Nanobody design against a DUF2384 domain-containing protein

The site on this Sanguibacter suaedae protein posed a problem of mixed chemistry. Its largely helical surface set aliphatic side chains beside acidic and basic ones, so a binder had to cover nonpolar surface without stranding charges away from water. All structures and outcomes described here were computed, with the predicted interface as the basis for judgment, and none was measured.

Target sequence: MSISAIVEAHGNTTRMNDHEVARRLVNHLGATAVAALAGSKDAKAPFRWMKETTPSAGASERMRVAHRVWQVLADGENEHTARAWFVGANPLLGEQSPVLALREGRCTEVLQAATAFLDGSWGA

Starting nanobody: QVQLVESGGGLVQAGGSLRLSCAASGITFSINVMAWYRQDPGKQRALVARITGGGRTDYDDSVKGRFTISRDNAKNTVHLQMNSLKPEDTAVYYCNAEDYLFDEEYWGQGTQVTVSS

Predicted structure:
Amino acid sequence: MSISAIVEAHGNTTRMNDHEVARRLVNHLGATAVAALAGSKDAKAPFRWMKETTPSAGASERMRVAHRVWQVLADGENEHTARAWFVGANPLLGEQSPVLALREGRCTEVLQAATAFLDGSWGA
Amino acid sequence: QVQLVESGGGLVQAGGSLRLSCAASGITFSINVMAWYRQDPGKQRALVARITGGGRTDYDDSVKGRFTISRDNAKNTVHLQMNSLKPEDTAVYYCNAEDYLFDEEYWGQGTQVTVSS
Repeated sequence: MSISAIVEAHGNTTRMNDHEVARRLVNHLGATAVAALAGSKDAKAPFRWMKETTPSAGASERMRVAHRVWQVLADGENEHTARAWFVGANPLLGEQSPVLALREGRCTEVLQAATAFLDGSWGA
Repeated sequence: QVQLVESGGGLVQAGGSLRLSCAASGITFSINVMAWYRQDPGKQRALVARITGGGRTDYDDSVKGRFTISRDNAKNTVHLQMNSLKPEDTAVYYCNAEDYLFDEEYWGQGTQVTVSS
């Protein structure tokens, strides 16, 4: 994928409908992780969000933050590192995983943790 | 307070070279996608060159092979080396920073580049 295509895909998250965001996240992280980060008790909810069902405003926000983080991490590192980052204990999140922090609505903290991770990789 | 400050513009003869610099403060520079845009009078700003935090670059077709974007994450600077300049490169050049995680975008005030025939 060319750099222009990656940058365009990242810039399109805000214009992407909820069904497409859910579909992309399920492809990247799997339905179990998406249900968890979106705050759903139902592991099958992401499959319905991919098609017809509109997620709650809170679930939509959590999924959109996750999608932005995924795009930047996968572009900057690789998909395996991005997946591992989402599920691993994170010291900036009190040793909670980003998936679980998103479930709790800690979206800004997850964005800050992703910034710190990338800054550590790309900074001087 | 975020600031992007361009320098290095000026008047140059066709075929000459200029190096633009942009110093950034108030952002996490390393994770921002940095870019140069240019604007002709009465037109919209057009992308010239872009460089991601990881160093990947993209160029407008009209400048490929003549312009090179680079960044120094330790000094929070981005540069545009402009070689083989043509009169049509005459424009105000703007530094741009975009944080894709927080969905924020910043602009410098611009620097004039004038290429005489």

Numbering was sequential along each chain, with no antibody scheme applied. In the starting model, the binder's CDR1 lay against target T115, L118, D119 and W122, its CDR2 reached target I3, V7 and D75, and its CDR3 covered target V7, H10 and a nonpolar patch around V72 and L111. Each variant was built on the incumbent, the best design up to that point, and compared with it.

1. The Y100I variant, altered in CDR3, was predicted to bind more strongly than the starting design. The tyrosine had rested on target V7 and H10, whereas the isoleucine packed against target V72 and hydrogen-bonded through its backbone to target R68. Nearby, binder T52 gained a hydrogen bond to target D75, while binder R56 lost one to that residue's backbone. The smaller aliphatic side chain may have let the loop settle against the helix. This variant became the incumbent.

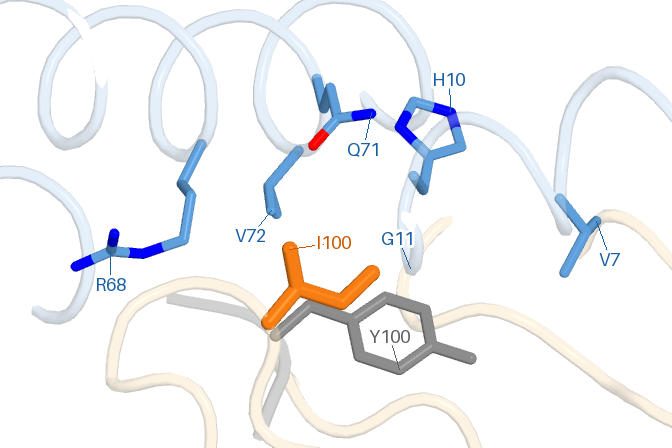
Y100I near target H10, R68 and V72, with the old side chain gray, the new one orange and target residues blue. The close-ups each come from a single predicted structure, whose polar contacts are dashed; the description keeps to bonds found in a majority of the models.

2. With E105D in CDR3, predicted affinity worsened. Neither acid held a steady contact with the target, although the pose shifted and binder R56 gained packing against target D75. The contacts did not explain the loss, and E105 stayed.

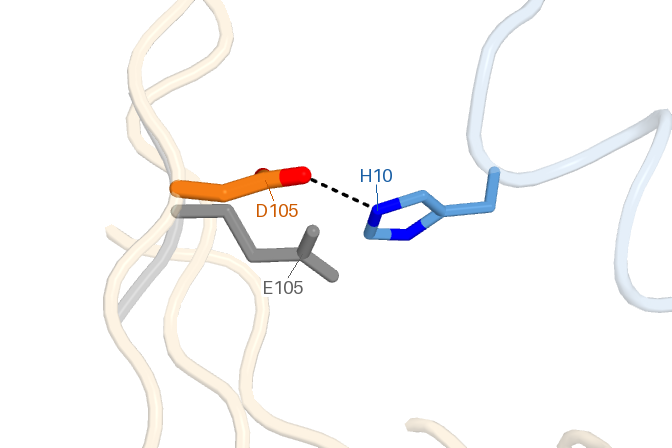
E105D, shown with target H10.

3. Variant S30R/D103E brought a predicted gain in affinity. In CDR1, the serine had hydrogen-bonded to target D119 and touched W122; the arginine instead bonded to the backbones of target G76 and L118 and packed on L118. In CDR3, the glutamate kept the aspartate's hydrogen bond to target T14 and its packing on R68, and added a salt bridge to R68. The pose shifted, bringing binder I31 onto target V72 and giving binder G54 a backbone hydrogen bond to target D75, while binder I31 and N73 left target W122. Longer reach plausibly helped at both positions, but their shares could not be separated. Both replacements were carried forward.

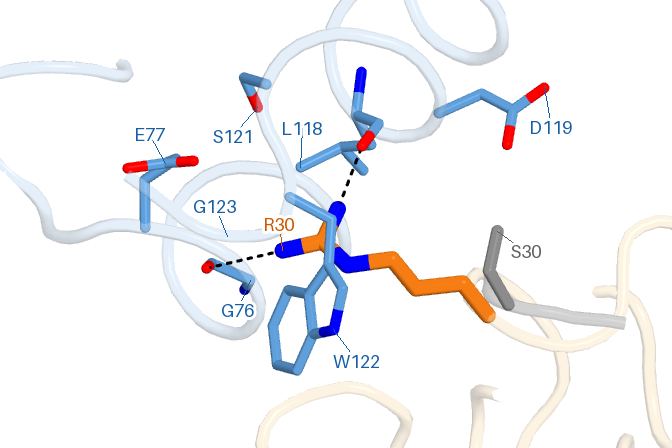
S30R among target G76, E77, L118, D119 and W122.

4. I31T/I100D was probably a worse binder, going by the prediction. Binder T31 kept the isoleucine's contacts with target T115 and L118 but lost V72. Binder D100 retained the backbone bond to target R68 and gained a hydrogen bond to H10, yet also left V72. The new polar contact apparently did not repay the nonpolar packing lost at the two positions, and neither replacement was kept.

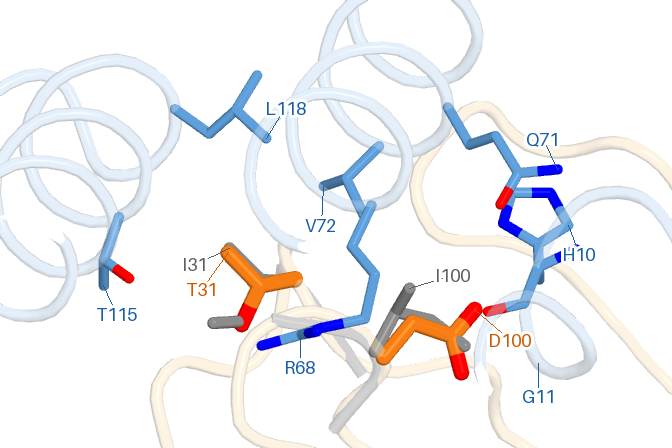
I31T and I100D with target H10, R68, V72, T115 and L118.

5. The R30L/I100L variant was expected to bind far less strongly than the incumbent. Binder L30, unable to donate the arginine's hydrogen bonds to the target backbone at G76 and L118, lay against target W122 instead. Binder L100 preserved the isoleucine's contacts with target R68 and V72, although neighboring binder L101 lost target T115. The contacts pointed mainly to position 30, without excluding a cost at 100. The pair was dropped.

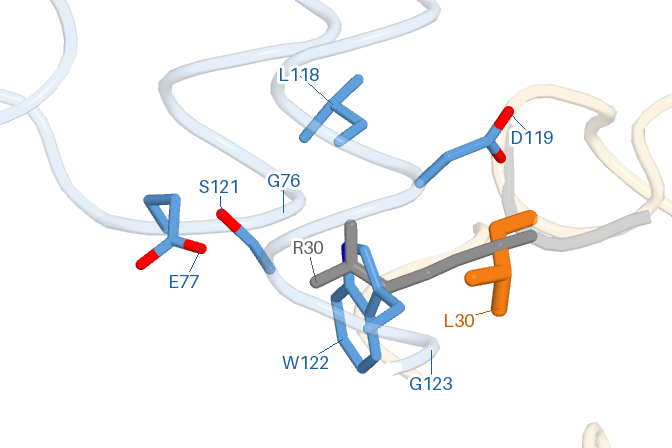
R30L with target G76, L118 and W122.

6. For L101F in CDR3, modelled affinity fell sharply. The leucine had sat among target V69, V72, L111, A114 and T115, with its backbone bonded to R68. Phenylalanine kept all of this and added packing on R68, as did binder I100, but binder I31 lost target L118. The ring may have been too bulky for the pocket, disturbing the fit nearby despite touching more of the target. L101 stayed.

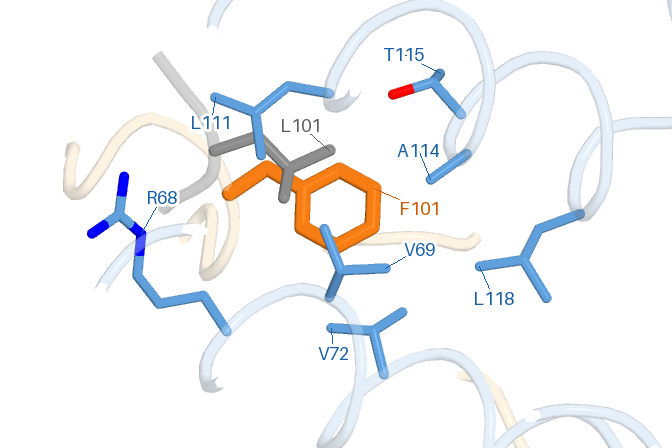
L101F among target R68, V69, V72, L111, A114 and T115.

7. Variant I31L/E103G gave a large predicted loss in affinity. Binder L31 held only target L118, giving up V72 and T115. Glycine at 103 surrendered the hydrogen bond to target T14 and the salt bridge to R68, which it now scarcely grazed. Binder T28, R30 and L101 each lost a contact too. Altered branching in CDR1 and a missing charge in CDR3 could both have loosened the interface, and neither was retained.

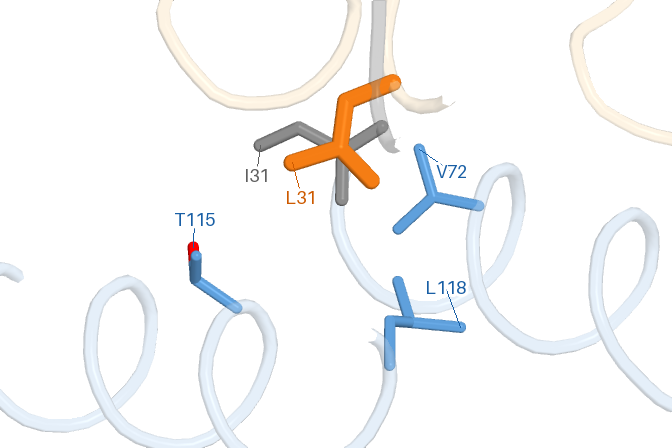
I31L beside target V72, T115 and L118.

8. E103N was modelled as a probably weaker binder. The asparagine still lay against target R68, but the glutamate's salt bridge and its hydrogen bond to target T14 were gone. This single replacement suggested that a shorter, neutral amide could not stand in for the carboxylate, so E103 remained.

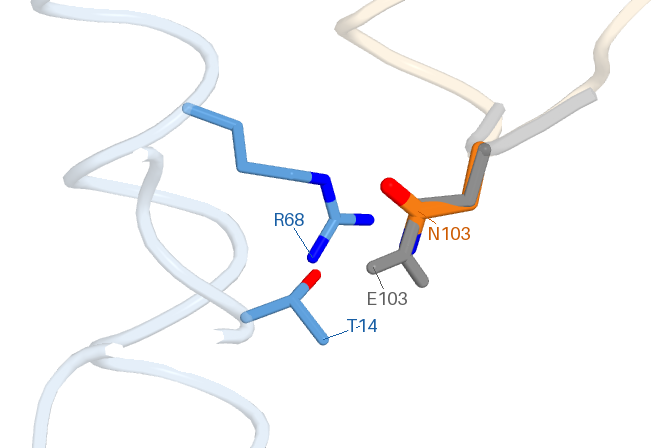
E103N with target T14 and R68.

9. The I31V/Y59N variant was computed to bind more strongly than the incumbent. Binder V31 kept the isoleucine's packing on target V72, T115 and L118 with one carbon fewer. In CDR2, the tyrosine had only brushed target I3, and the asparagine made no steady contact; binder D58 also lost its contact with target I6. These changes did not account for the gain or show which replacement produced it. The pair entered the incumbent together.

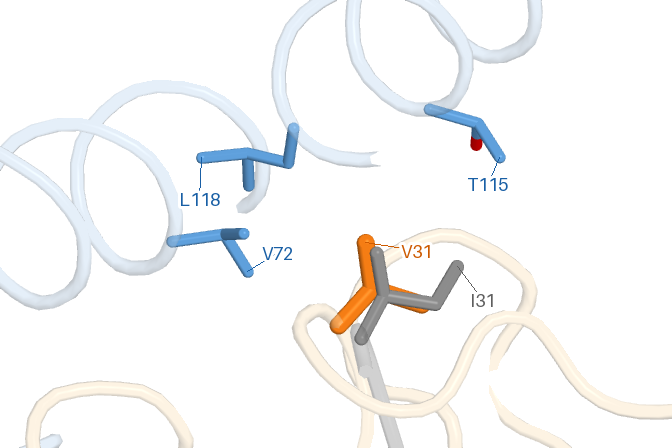
I31V beside target V72, T115 and L118.

10. Under R30T, predicted affinity declined. In the incumbent's model, the arginine now formed a salt bridge with target E77 alongside its contacts with G76 and L118. Threonine lost all of these and packed on target W122. Although it could donate a hydrogen bond, it presumably lacked the length and charge to serve this acidic corner. R30 was retained.

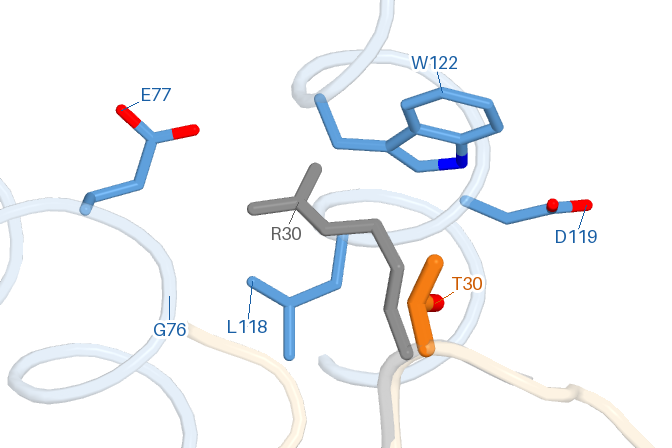
R30T with target G76, E77, L118 and W122.

11. Variant R30F/R50L showed a steep loss in computed affinity. Binder F30 likewise traded the arginine's contacts with target G76, E77 and L118 for W122, and binder T28 lost target D119. In CDR2, L50 packed on target I6 and V7, where the arginine had only skimmed V7 and H10. The result fitted the other losses seen on removing R30, but left the effect of R50L itself unknown. Both were discarded.

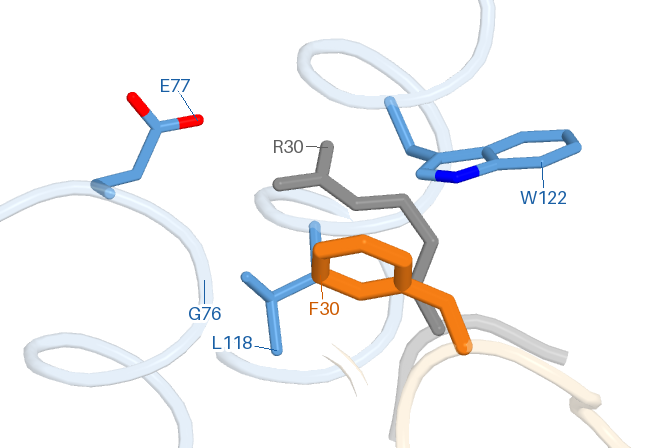
R30F with target G76, E77, L118 and W122.

12. I100V/L101I was probably a much worse binder, according to the model. Binder V100 still packed on target H10 and V72, as the isoleucine did in this incumbent, but lost the backbone bond to R68. Binder I101 kept its own bond to target R68 and its packing on V69, V72 and L111, while losing A114 and T115. Branching closer to the backbone may have left part of the leucine's pocket empty, though either replacement could have contributed. The incumbent stood.

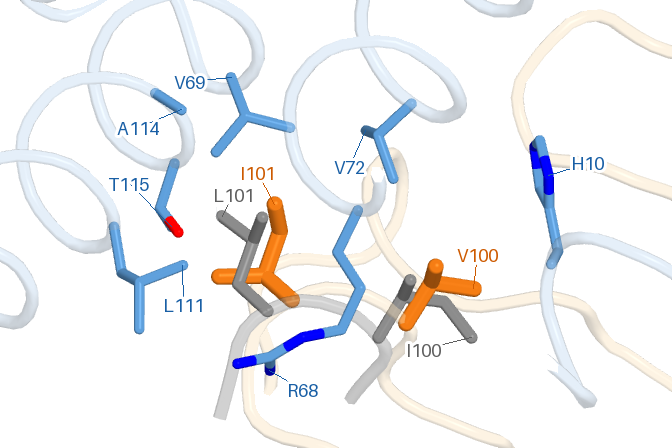
I100V and L101I with target H10, R68, V72, L111, A114 and T115.

13. The R56S/L101N variant was predicted to bind far less strongly than the incumbent. Binder R56, in CDR2, had formed a salt bridge with target D75, and binder L101 had filled the nonpolar pocket. The variant could not be placed reliably on the target, so its contacts were unknown. Removing the charge pair and introducing a polar amide were both plausible causes, and neither replacement was kept.

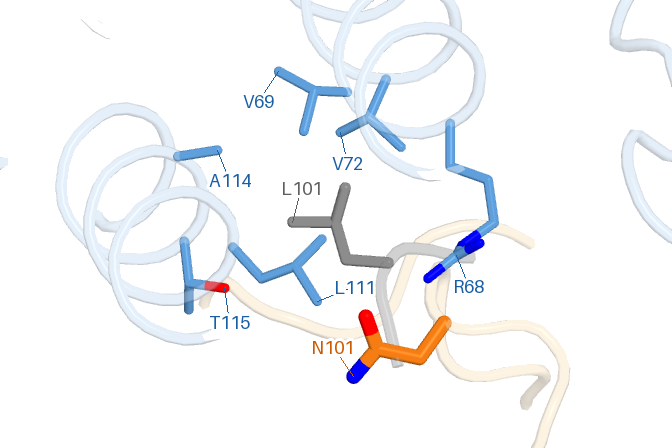
L101N laid onto the earlier design's pose, among target V69, V72, L111, A114 and T115.

14. With L101Q, expected affinity dropped severely. Again no trustworthy pose emerged, this time with binder R56 intact. Exchanging the leucine alone was therefore enough, presumably because an amide would shed water and find few hydrogen-bond partners among target V69, V72, L111 and A114. The leucine was kept.

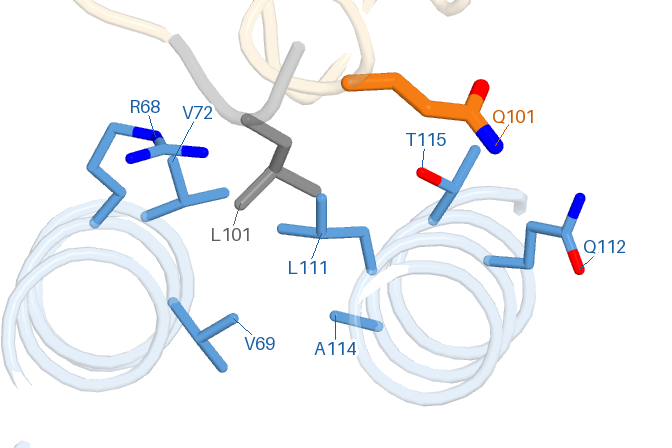
L101Q laid onto the earlier design's pose, among target V69, V72, L111, A114 and T115.

15. Variant G54I, in CDR2, produced a large loss in predicted affinity. The glycine's backbone had hydrogen-bonded to target D75. Isoleucine merely packed against that acid, and binder T52 lost its hydrogen bond to D75 as well. The added bulk probably denied the loop the close approach or backbone shape that both bonds required. G54 remained.

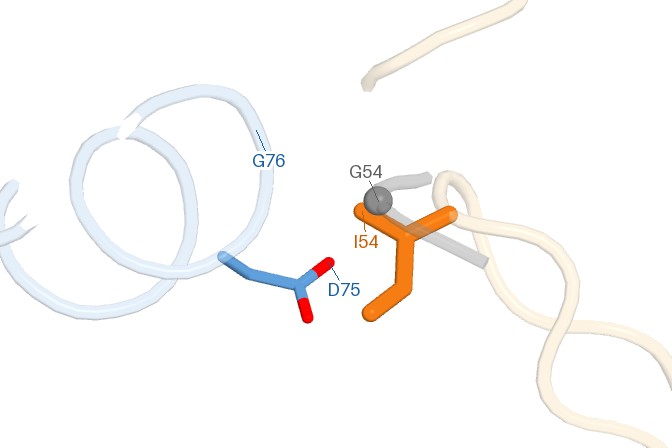
G54I beside target D75 and G76.

16. V33N/N59M was probably a neutral change for predicted binding. Neither valine nor asparagine at binder position 33, in CDR1, touched the target steadily, and binder M59 only grazed target I3 where the asparagine had no lasting contact. Both positions seemed peripheral to the interface, and the incumbent was unchanged.

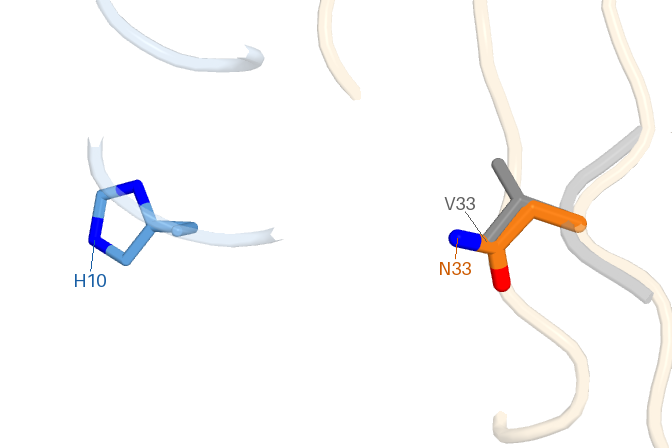
V33N, shown with target H10.

The best design overall was variant 9, which carried S30R/I31V/Y59N/Y100I/D103E. It was predicted to bind far better than the starting nanobody, and its interface was modelled with confidence.

Final nanobody: QVQLVESGGGLVQAGGSLRLSCAASGITFRVNVMAWYRQDPGKQRALVARITGGGRTDNDDSVKGRFTISRDNAKNTVHLQMNSLKPEDTAVYYCNAEDILFEEEYWGQGTQVTVSS

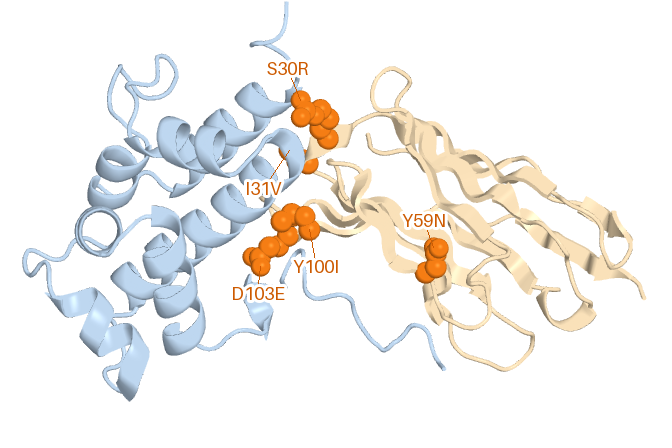
The final complex, with the target pale blue, the binder pale orange and side chains that differ from the start as orange spheres.

The predictions favored a closely fitted aliphatic center with polar anchors around it. Leucine at binder 101 suited the pocket of target V69, V72, L111, A114 and T115 better than an aromatic ring or an amide. It was flanked by binder I100 on target H10 and V72, binder F102 on target L111, and binder V31 on target V72, T115 and L118. Binder T28 added packing on target T115 and D119, though neither it nor F102 was varied.

Around that center, the models favored arginine at binder 30 for target E77 and the backbone at G76 and L118, and glutamate at binder 103 for target T14 and R68. Target D75 was held by binder T52, G54 and R56, with glycine preferred at 54. The changes they disfavored were bulk or polarity at 101, a large side chain at 54, loss of the charge at 30 or 103, and shortening of binder E105, for which the contacts gave no reason.